Engineer: The target is an FeS cluster biogenesis domain-containing protein from unclassified Elusimicrobiota, possibly just one domain of it, and the binder is a nanobody.

Target sequence: MRTFVTPGYLKALSEHSIDSPALYAPGSKALNILSKGGDPSWVVGDPTVQVESGIQEDDGRTLKVPSSFSFYAVRDDHEADCSCGCGGGSVVTFMLPEEY

Starting nanobody: QVQLQESGGGLVQAGGSLRLSCAASGSTFIILSMGWYRQAPGKEREQVAGINIFGETEYADSVKGRFTISRDNDTVYLQMNSLKPEDTAVYYCAAKATRVDNDYREYTYWGQGTQVTVSS

A model of the two together, with the target as the first chain:
């Protein structure tokens, strides 16, 4: 499973204490959740959430994890011949909500 | 701009262990991933192990169960156990990093390499 981060996500990281392990923990949790396959295929980092067990949203697919800033972590399965050059397989992209 | 400095290579008997270290230094940066590659004479460079900013690890099949990658801040380690003569190679540290000073481009940086020799 490959992981990508967007320029917006990187900018959000740089606006925080980049040497702090706590800054990266929500991403690690999101990847652990998404690596299991199936649902959920989408995890939301949410600075207003205090419980990481997630709340199933009305769409049935969204889990929330506590975070220092808002982000989406989205798992996509890519075909081997996809135009992105990834060579196929599962990909997780970390992005800001405004980049979706 | 990011400098990578490897250490810990050397000569060891088969069945022995070595621990490689690689420290990243330079201007303000975010290291997206770090890893170890190796190249034996007459062979292509191959990835041995990698670790990303979230702590996910990956290994070449030839080293699974024997090698362990770990990361502490901007330093990556490779614990190599149960070494075999076929592990003999130059080991290179690599890092994918971005600067936090408005560029946000990803760049790959390489260390100078450290020799690992496993005698039979």
């Amino acid at each position: 499973m490959r992981t990508f981060v967007t320029p917006g996500y990187l900018k959000a990281l740089s606006e925080h204490s980049i040497d702090s392990p706590a800054l990266y923990a929500p991403g690690s949790k999101a990847l652990n959740i998404l690596s299991k396959g199936g649902d959920p295929s989408w995890v939301v980092g949410d600075p207003t959430v205090q419980v990481e067990s997630g709340i199933q949203e009305d769409d049935g697919r969204t889990l929330k994890v506590p975070s220092s800033f808002s982000f989406y972590a989205v798992r996509d399965d890519h075909e081997a011949d996809c135009s992105c050059g990834c060579g196929g397989g599962s990909v997780v992209t970390f992005m800001l909500p405004e980049e979706y | 701009q990011v400098q990578l400095q490897e250490s810990g290579g050397g000569l060891v008997q088969a069945g022995g262990s070595l621990r490689l270290s690689c420290a990243a230094s330079g201007s303000t940066f975010i290291i997206l991933s770090m890893g170890w590659y190796r190249q034996a004479p007459g062979k292509e460079r191959e990835q041995v192990a990698g670790i990303n900013i979230f702590g996910e690890t990956e290994y070449a099949d030839s080293v699974k169960g024997r090698f362990t990658i770990s990361r502490d801040n901007d330093t990556v380690y490779l614990q190599m156990n149960s070494l075999k003569p076929e592990d003999t190679a130059v080991y290179y540290c690599a890092a994918k990093a971005t600067r936090v000073d408005n560029d946000y481009r990803e760049y790959t940086y390489w260390g100078q390499g450290t020799q690992v020799t496993v005698s039979s």

Numbering runs sequentially along each chain, with no antibody scheme. How does the design sit?

Analyst: All structures and binding effects here come from computation rather than measurement. In CDR2, binder F54 lies against target T3, V5, Y9, G27, L31 and F94, where strands meet helices, and forms a backbone hydrogen bond with target S28. Binder I53 rests on target Y24, and binder E56 hydrogen-bonds to target T3. I30 in CDR1 meets target L13 and I18, while CDR3 covers the target's helical L10, K11 and S14.

Engineer: The first mutant is T28P+I30M+F54L. Binder T28 grazes target I18, beside the contacts of I30, and F54 has the neighbours you describe.

Analyst: It ranks far lower, with no reliable placement on the target. The three mutations can't be judged separately here.

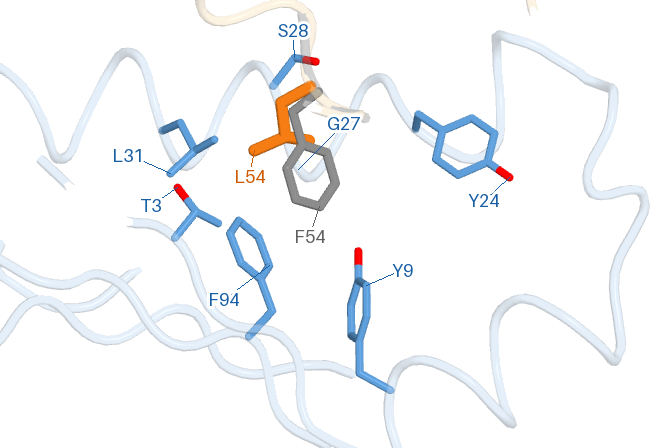
F54L overlaid on the earlier pose near target Y9, L31 and F94, with the old side chain gray, the new one orange and target residues blue. Here and below, any dashes link polar atoms that lie close in one sampled model; the text goes by what most predictions agree on, which may be fewer bonds.

Engineer: And I30P+F54S+Y104I? Besides changing those two positions, it replaces Y104, which lies along target L10, K11 and S14 and hydrogen-bonds to S14.

Analyst: This also falls far below the start, without a dependable pose. Losing two aromatic rings plausibly removes too much nonpolar surface.

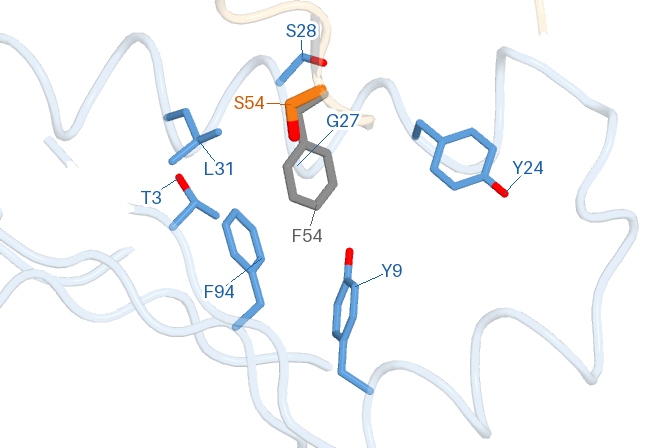
F54S overlaid on the earlier pose near target Y9, L31 and F94.

Engineer: What about T98A, where the CDR3 threonine touches target L10?

Analyst: The modelled interaction gets stronger, and this becomes the baseline. A98 still meets target L10, although binder I30 loses target I18 and binder V100 loses target S14. A small nonpolar side chain may fit more easily against the leucine.

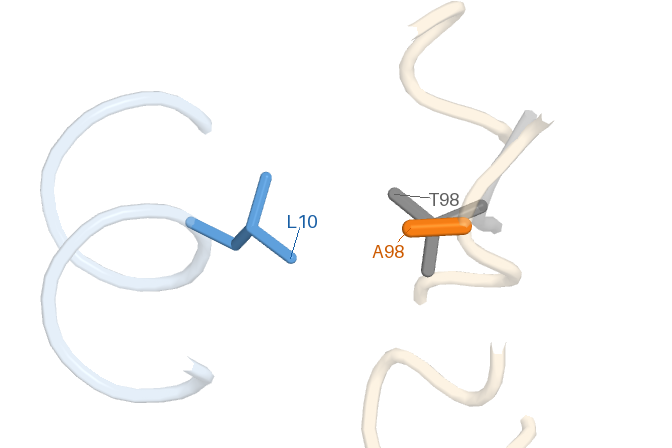
T98A beside target L10.

Engineer: Suppose F54L comes alone, replacing the ring among target V5, Y9, L31 and F94.

Analyst: It ranks far below the baseline, and no convincing complex emerges. Leucine is hydrophobic too, so the pocket probably needs the size and flat face of the ring.

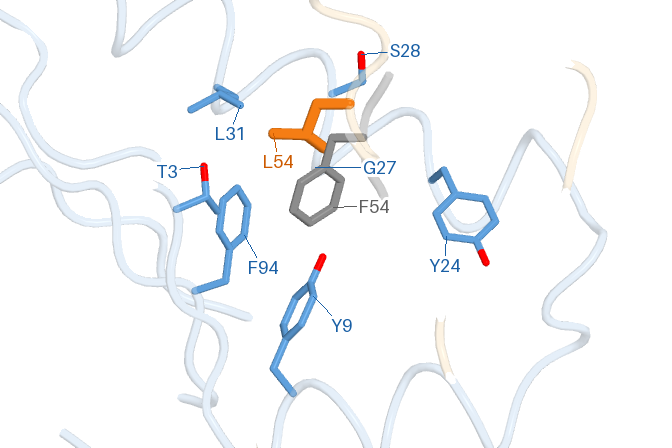
F54L among target Y9, L31 and F94.

Engineer: How does N52Y+I53Y fare? Binder N52 only brushes target T3 and L31, and I53 sits on target Y24.

Analyst: The ranking drops steeply and the pose becomes uncertain. Two bulky rings may crowd the loop that presents F54.

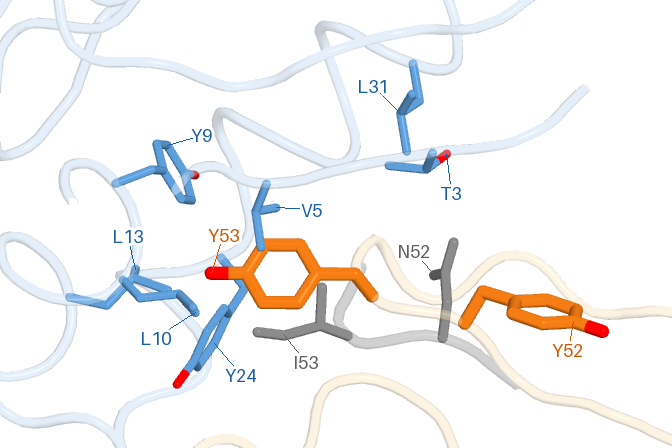
N52Y+I53Y overlaid on the earlier pose near target T3, Y24 and L31.

Engineer: Take E56L+Y104F. The glutamate hydrogen-bonds to target T3 and touches L31, while the tyrosine lies on target L10 and K11 and hydrogen-bonds to S14.

Analyst: It ranks higher and is the new baseline. L56 reaches target M1, and F104 covers target L10, K11 and S14 without the hydrogen bond. Binder N52 now bonds to target T3, and binder I30 gains contact with target L13 and I18. Better nonpolar packing may explain it, but neither mutation can take the credit alone.

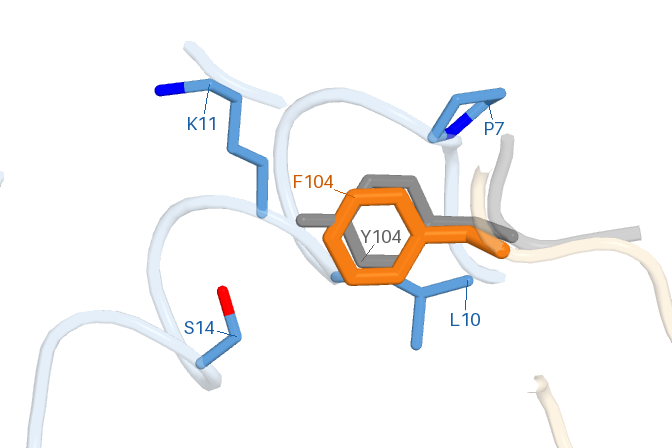
Y104F beside target P7, L10, K11 and S14.

Engineer: What does I30A do? That isoleucine now spans target L10, L13, S14 and I18.

Analyst: The modelled interaction gets much weaker, with no trustworthy pose. Alanine is probably too short to cover this largely hydrophobic patch.

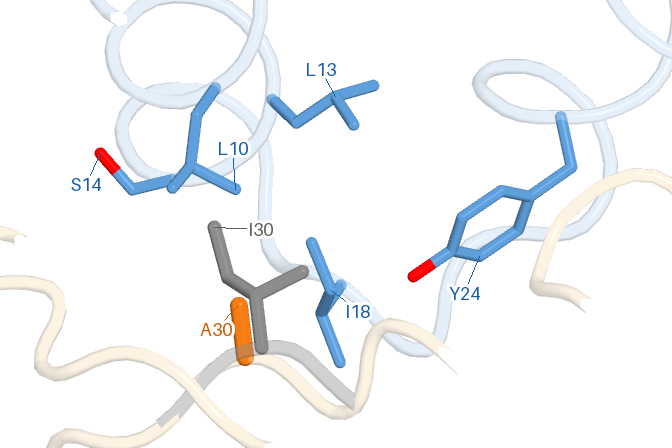
I30A near target L10, L13, S14 and I18.

Engineer: And I53Q, at the residue resting on target Y24?

Analyst: That ranks lower. Q53 still touches target Y24, and binder I31 gains a backbone hydrogen bond to it. However, binder F54 loses its own contact with Y24, and binder I30 loses target I18. A polar amide may suit this aromatic surface less well.

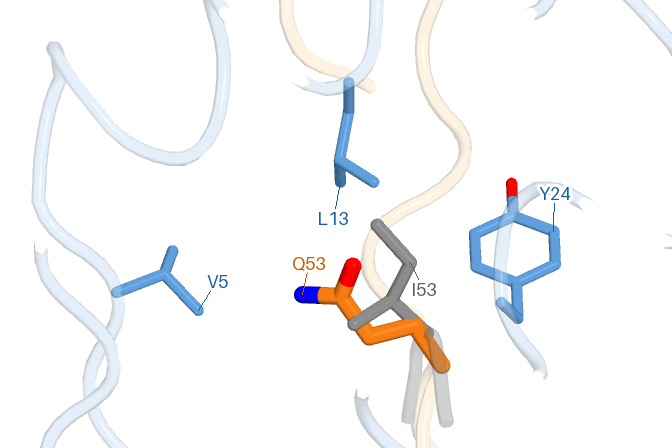
I53Q near target V5, L13 and Y24.

Engineer: Consider N52Y+I53W+F54S. It changes the hydrogen bond to target T3, the contact with target Y24 and the ring in the pocket.

Analyst: It lands far below the baseline, with no settled placement. Losing the ring could be enough, though the added bulk beside it may contribute.

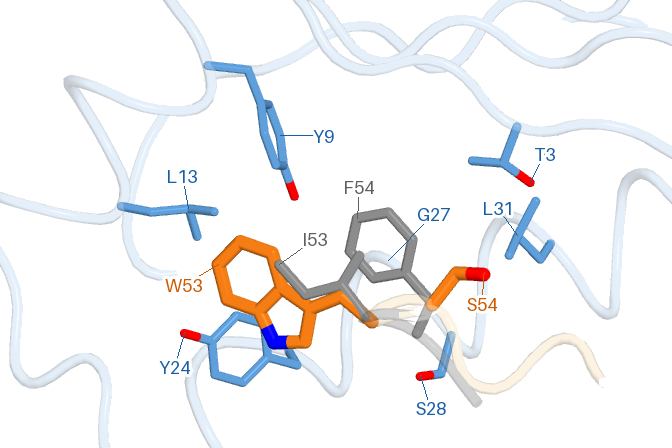
I53W and F54S overlaid on the earlier pose near target Y9, Y24 and L31.

Engineer: What about F29Y+I30Y+L32Y in CDR1? Flanking I30 and its patch, F29 grazes target I18, and L32 grazes target V5 and L10.

Analyst: The mutant ranks far lower and sits differently. Y30 moves to target S28, K29 and N32, Y32 lies on target D19, S20, P21, Y24 and A25, and Y29 has no consistent partner. The original arrangement may lack room for these tyrosines.

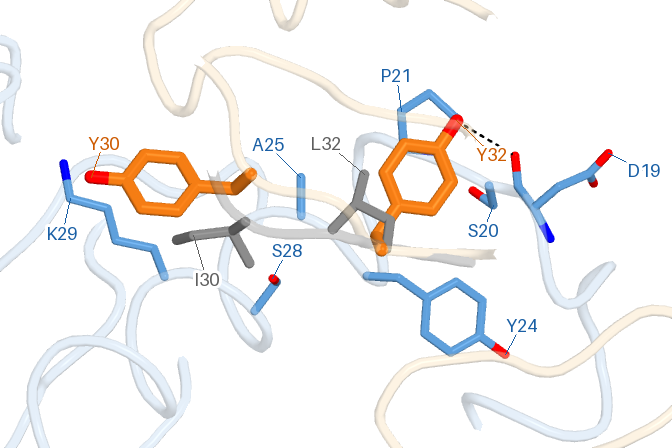
I30Y and L32Y near target D19, Y24, S28 and K29, with the baseline overlaid on the mutant's pose.

Engineer: Next is L56F+A98R+F104L. L56 touches target M1, and both CDR3 residues lie on target L10, with F104 also reaching K11 and S14.

Analyst: The predicted interaction weakens greatly, leaving no credible pose. A long, charged arginine against a leucine is one suspect, and the missing ring at 104 is another.

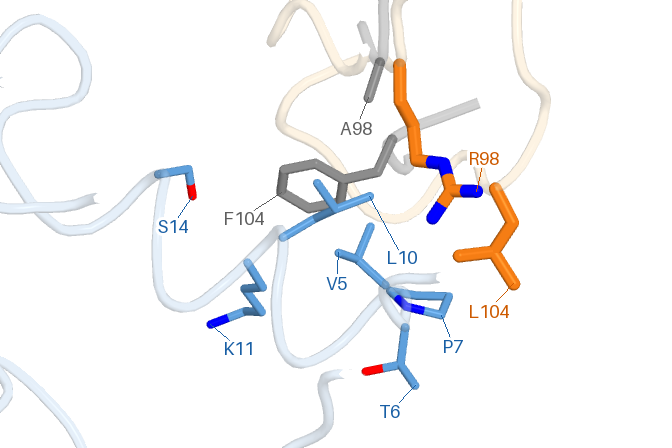
A98R and F104L overlaid on the earlier pose near target L10, K11 and S14.

Engineer: How about I53M+V100T+N102D? I53 rests on target Y24, V100 touches target S14, and N102 has no lasting contact.

Analyst: This ranks higher and becomes the baseline. M53 stays on target Y24, T100 only skims target S14, and D102 makes no consistent contact. Binder I30 loses target L13 and I18. Flexible methionine may fit the aromatic ring well, but the contacts don't explain the gain or single out a mutation.

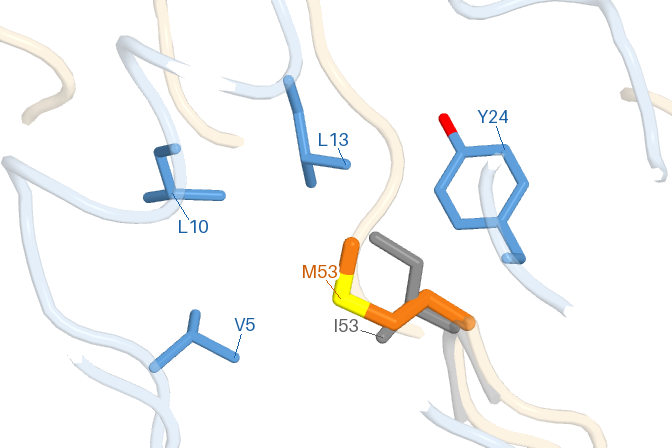
I53M near target V5, L10, L13 and Y24.

Engineer: And F54W+L56Y+F104Q? F54 occupies its pocket, L56 now just brushes target M1 and T3, and F104 covers target L10, K11 and S14.

Analyst: Its rank is far lower, and its placement is unreliable. Tryptophan may overfill the pocket, while glutamine gives up a nonpolar face on the helix.

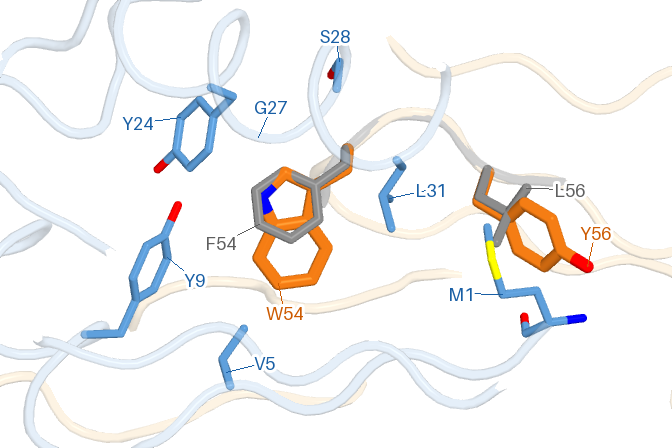
F54W and L56Y overlaid on the earlier pose near target M1, Y9 and L31.

Engineer: What happens with A98L, given that the alanine now only grazes target L10?

Analyst: The modelled interaction gets much weaker, with no well-defined pose. Since alanine also outranks threonine, space here is probably tight. A light contact need not mean room to grow.

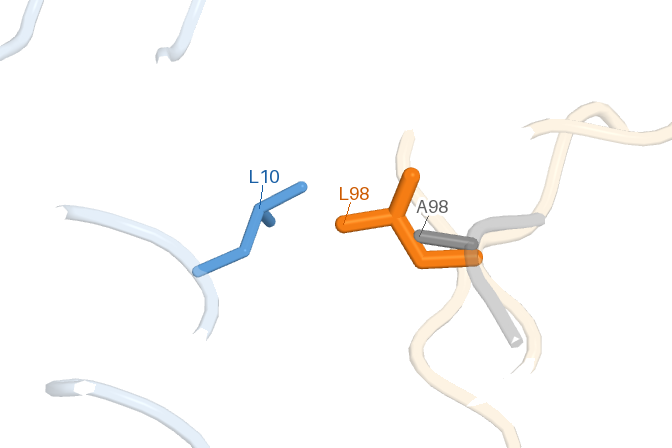
A98L overlaid on the earlier pose beside target L10.

Engineer: Then N52T+F54Q, replacing the hydrogen-bond partner of target T3 and the pocket ring?

Analyst: It ranks far lower, and the complex is again uncertain. Glutamine is a poor chemical match for a mostly hydrophobic pocket, though the threonine may cost something too.

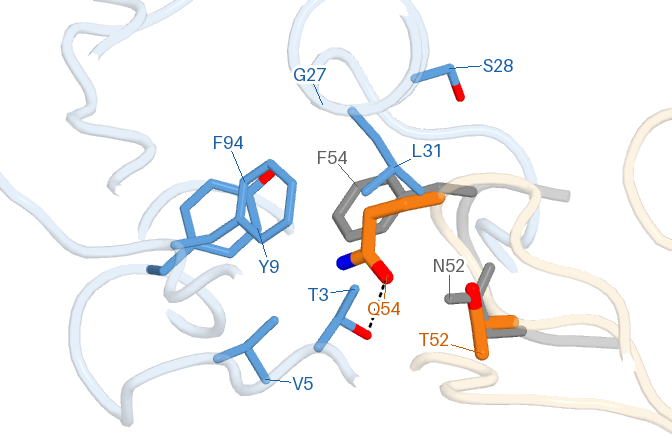
N52T+F54Q near target T3, Y9, L31 and F94.

Engineer: Take N52D+F104Y, at the residues meeting target T3 and the helix around target L10.

Analyst: It ranks lower. D52 keeps the hydrogen bond to target T3, while Y104 lies on target P7, L10 and K11 and bonds to S14. Binder I30 loses target S14 and binder F54 loses target Y24, although a like-charge approach between binder D74 and target D19 also disappears. A charge beside the pocket may be unwelcome.

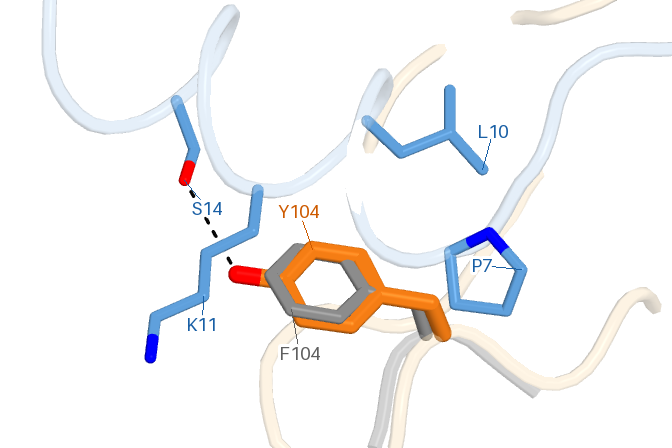
F104Y beside target P7, L10, K11 and S14.

Engineer: What of S33A+T100V+F104Y? Binder S33 has no regular contact, T100 skims target S14, and F104 lies along the same helix.

Analyst: The ranking is essentially unchanged, so the baseline stays. Neither A33 nor V100 holds a contact. Y104 again touches target P7, L10 and K11 and bonds to S14, which binder I30 loses. Tyrosine seems tolerable here, which points to N52D in the previous mutant without proving it.

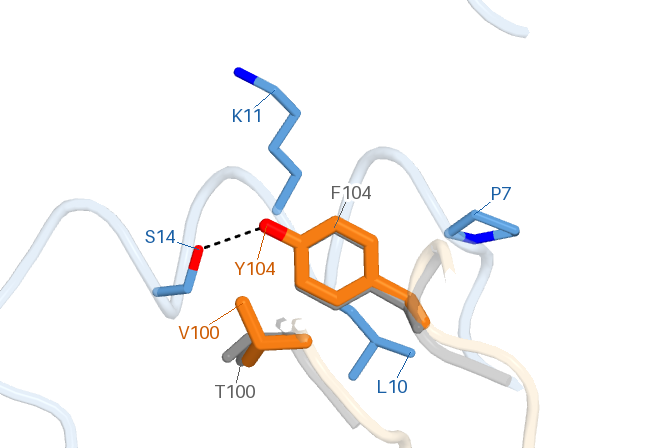
T100V and F104Y near target P7, L10, K11 and S14.

Engineer: And F54T alone, in the pocket lined by target V5, Y9, Y24, L31 and F94?

Analyst: It falls far down the ranking, with no dependable pose. Small, polar threonine presumably leaves much of that space empty.

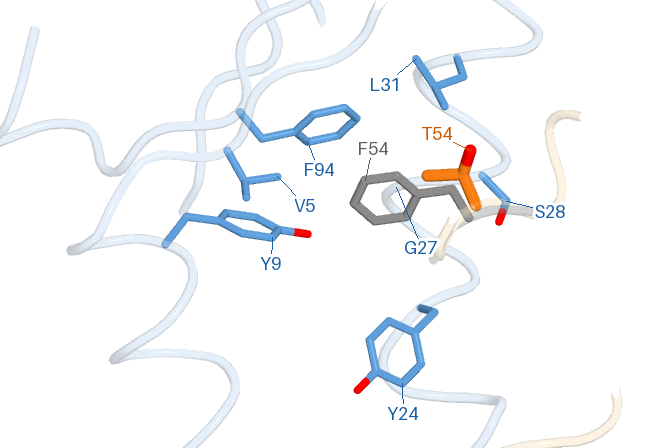
F54T overlaid on the earlier pose among target V5, Y9, Y24, L31 and F94.

Engineer: How does F29H+F54Y+F104P do? F29 grazes target I18, F54 fills that pocket, and F104 covers target L10, K11 and S14.

Analyst: The modelled interaction gets much weaker. Y54 stays in the pocket, keeps the backbone bond to target S28 and hydrogen-bonds to Y9, but loses V5. H29 still grazes target I18, while P104 has no stable contact. Binder I30 regains target L13 and I18, and binder L56 settles on target M1. The lost ring at 104 is a likely cause, but tyrosine at 54 is not cleared.

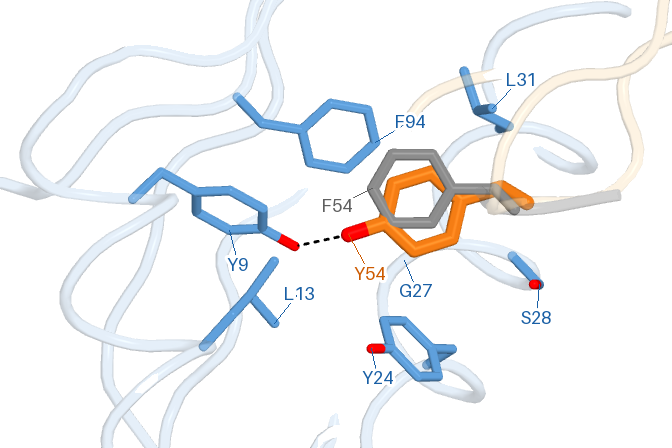
F54Y among target Y9, Y24, S28, L31 and F94.

Engineer: Which design is best overall?

Analyst: The one carrying I53M+E56L+T98A+V100T+N102D+Y104F. It ranks far above the start, and its interface is predicted with confidence.

Final sequence: QVQLQESGGGLVQAGGSLRLSCAASGSTFIILSMGWYRQAPGKEREQVAGINMFGLTEYADSVKGRFTISRDNDTVYLQMNSLKPEDTAVYYCAAKAARTDDDFREYTYWGQGTQVTVSS

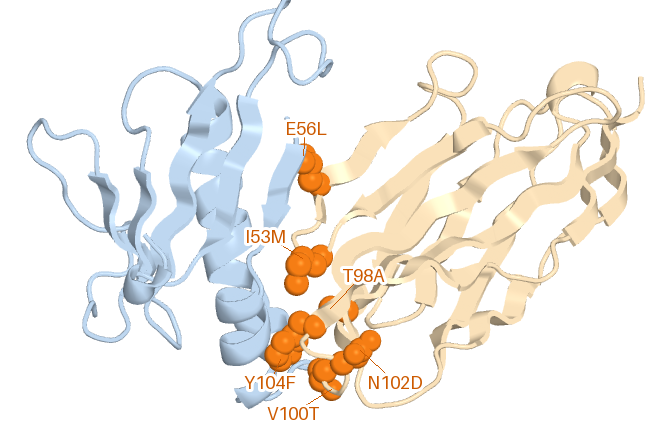
The whole final complex, with the target pale blue, the binder pale orange and side chains that differ from the start as orange spheres.

Engineer: So what does this target want from a binder?

Analyst: The predictions favor phenylalanine at binder position 54, set among target V5, Y9, Y24, G27, L31 and F94 with a backbone hydrogen bond to S28. Beside it they favor neutral N52, bonded to target T3, and a nonpolar methionine or isoleucine at 53 against target Y24. Along the target helix carrying L10, K11 and S14, they favor isoleucine at 30, a small alanine at 98, and phenylalanine or tyrosine at 104.

They argue most clearly against shrinking 54 or 30, enlarging 98, or putting a polar amide at 53. Extra rings in CDR1 or at 52 and 53, and loss of the ring at 104, also look unfavorable, though only combined mutants show this. Framework D74 remains close to the like-charged target D19, and no mutant tests changing it.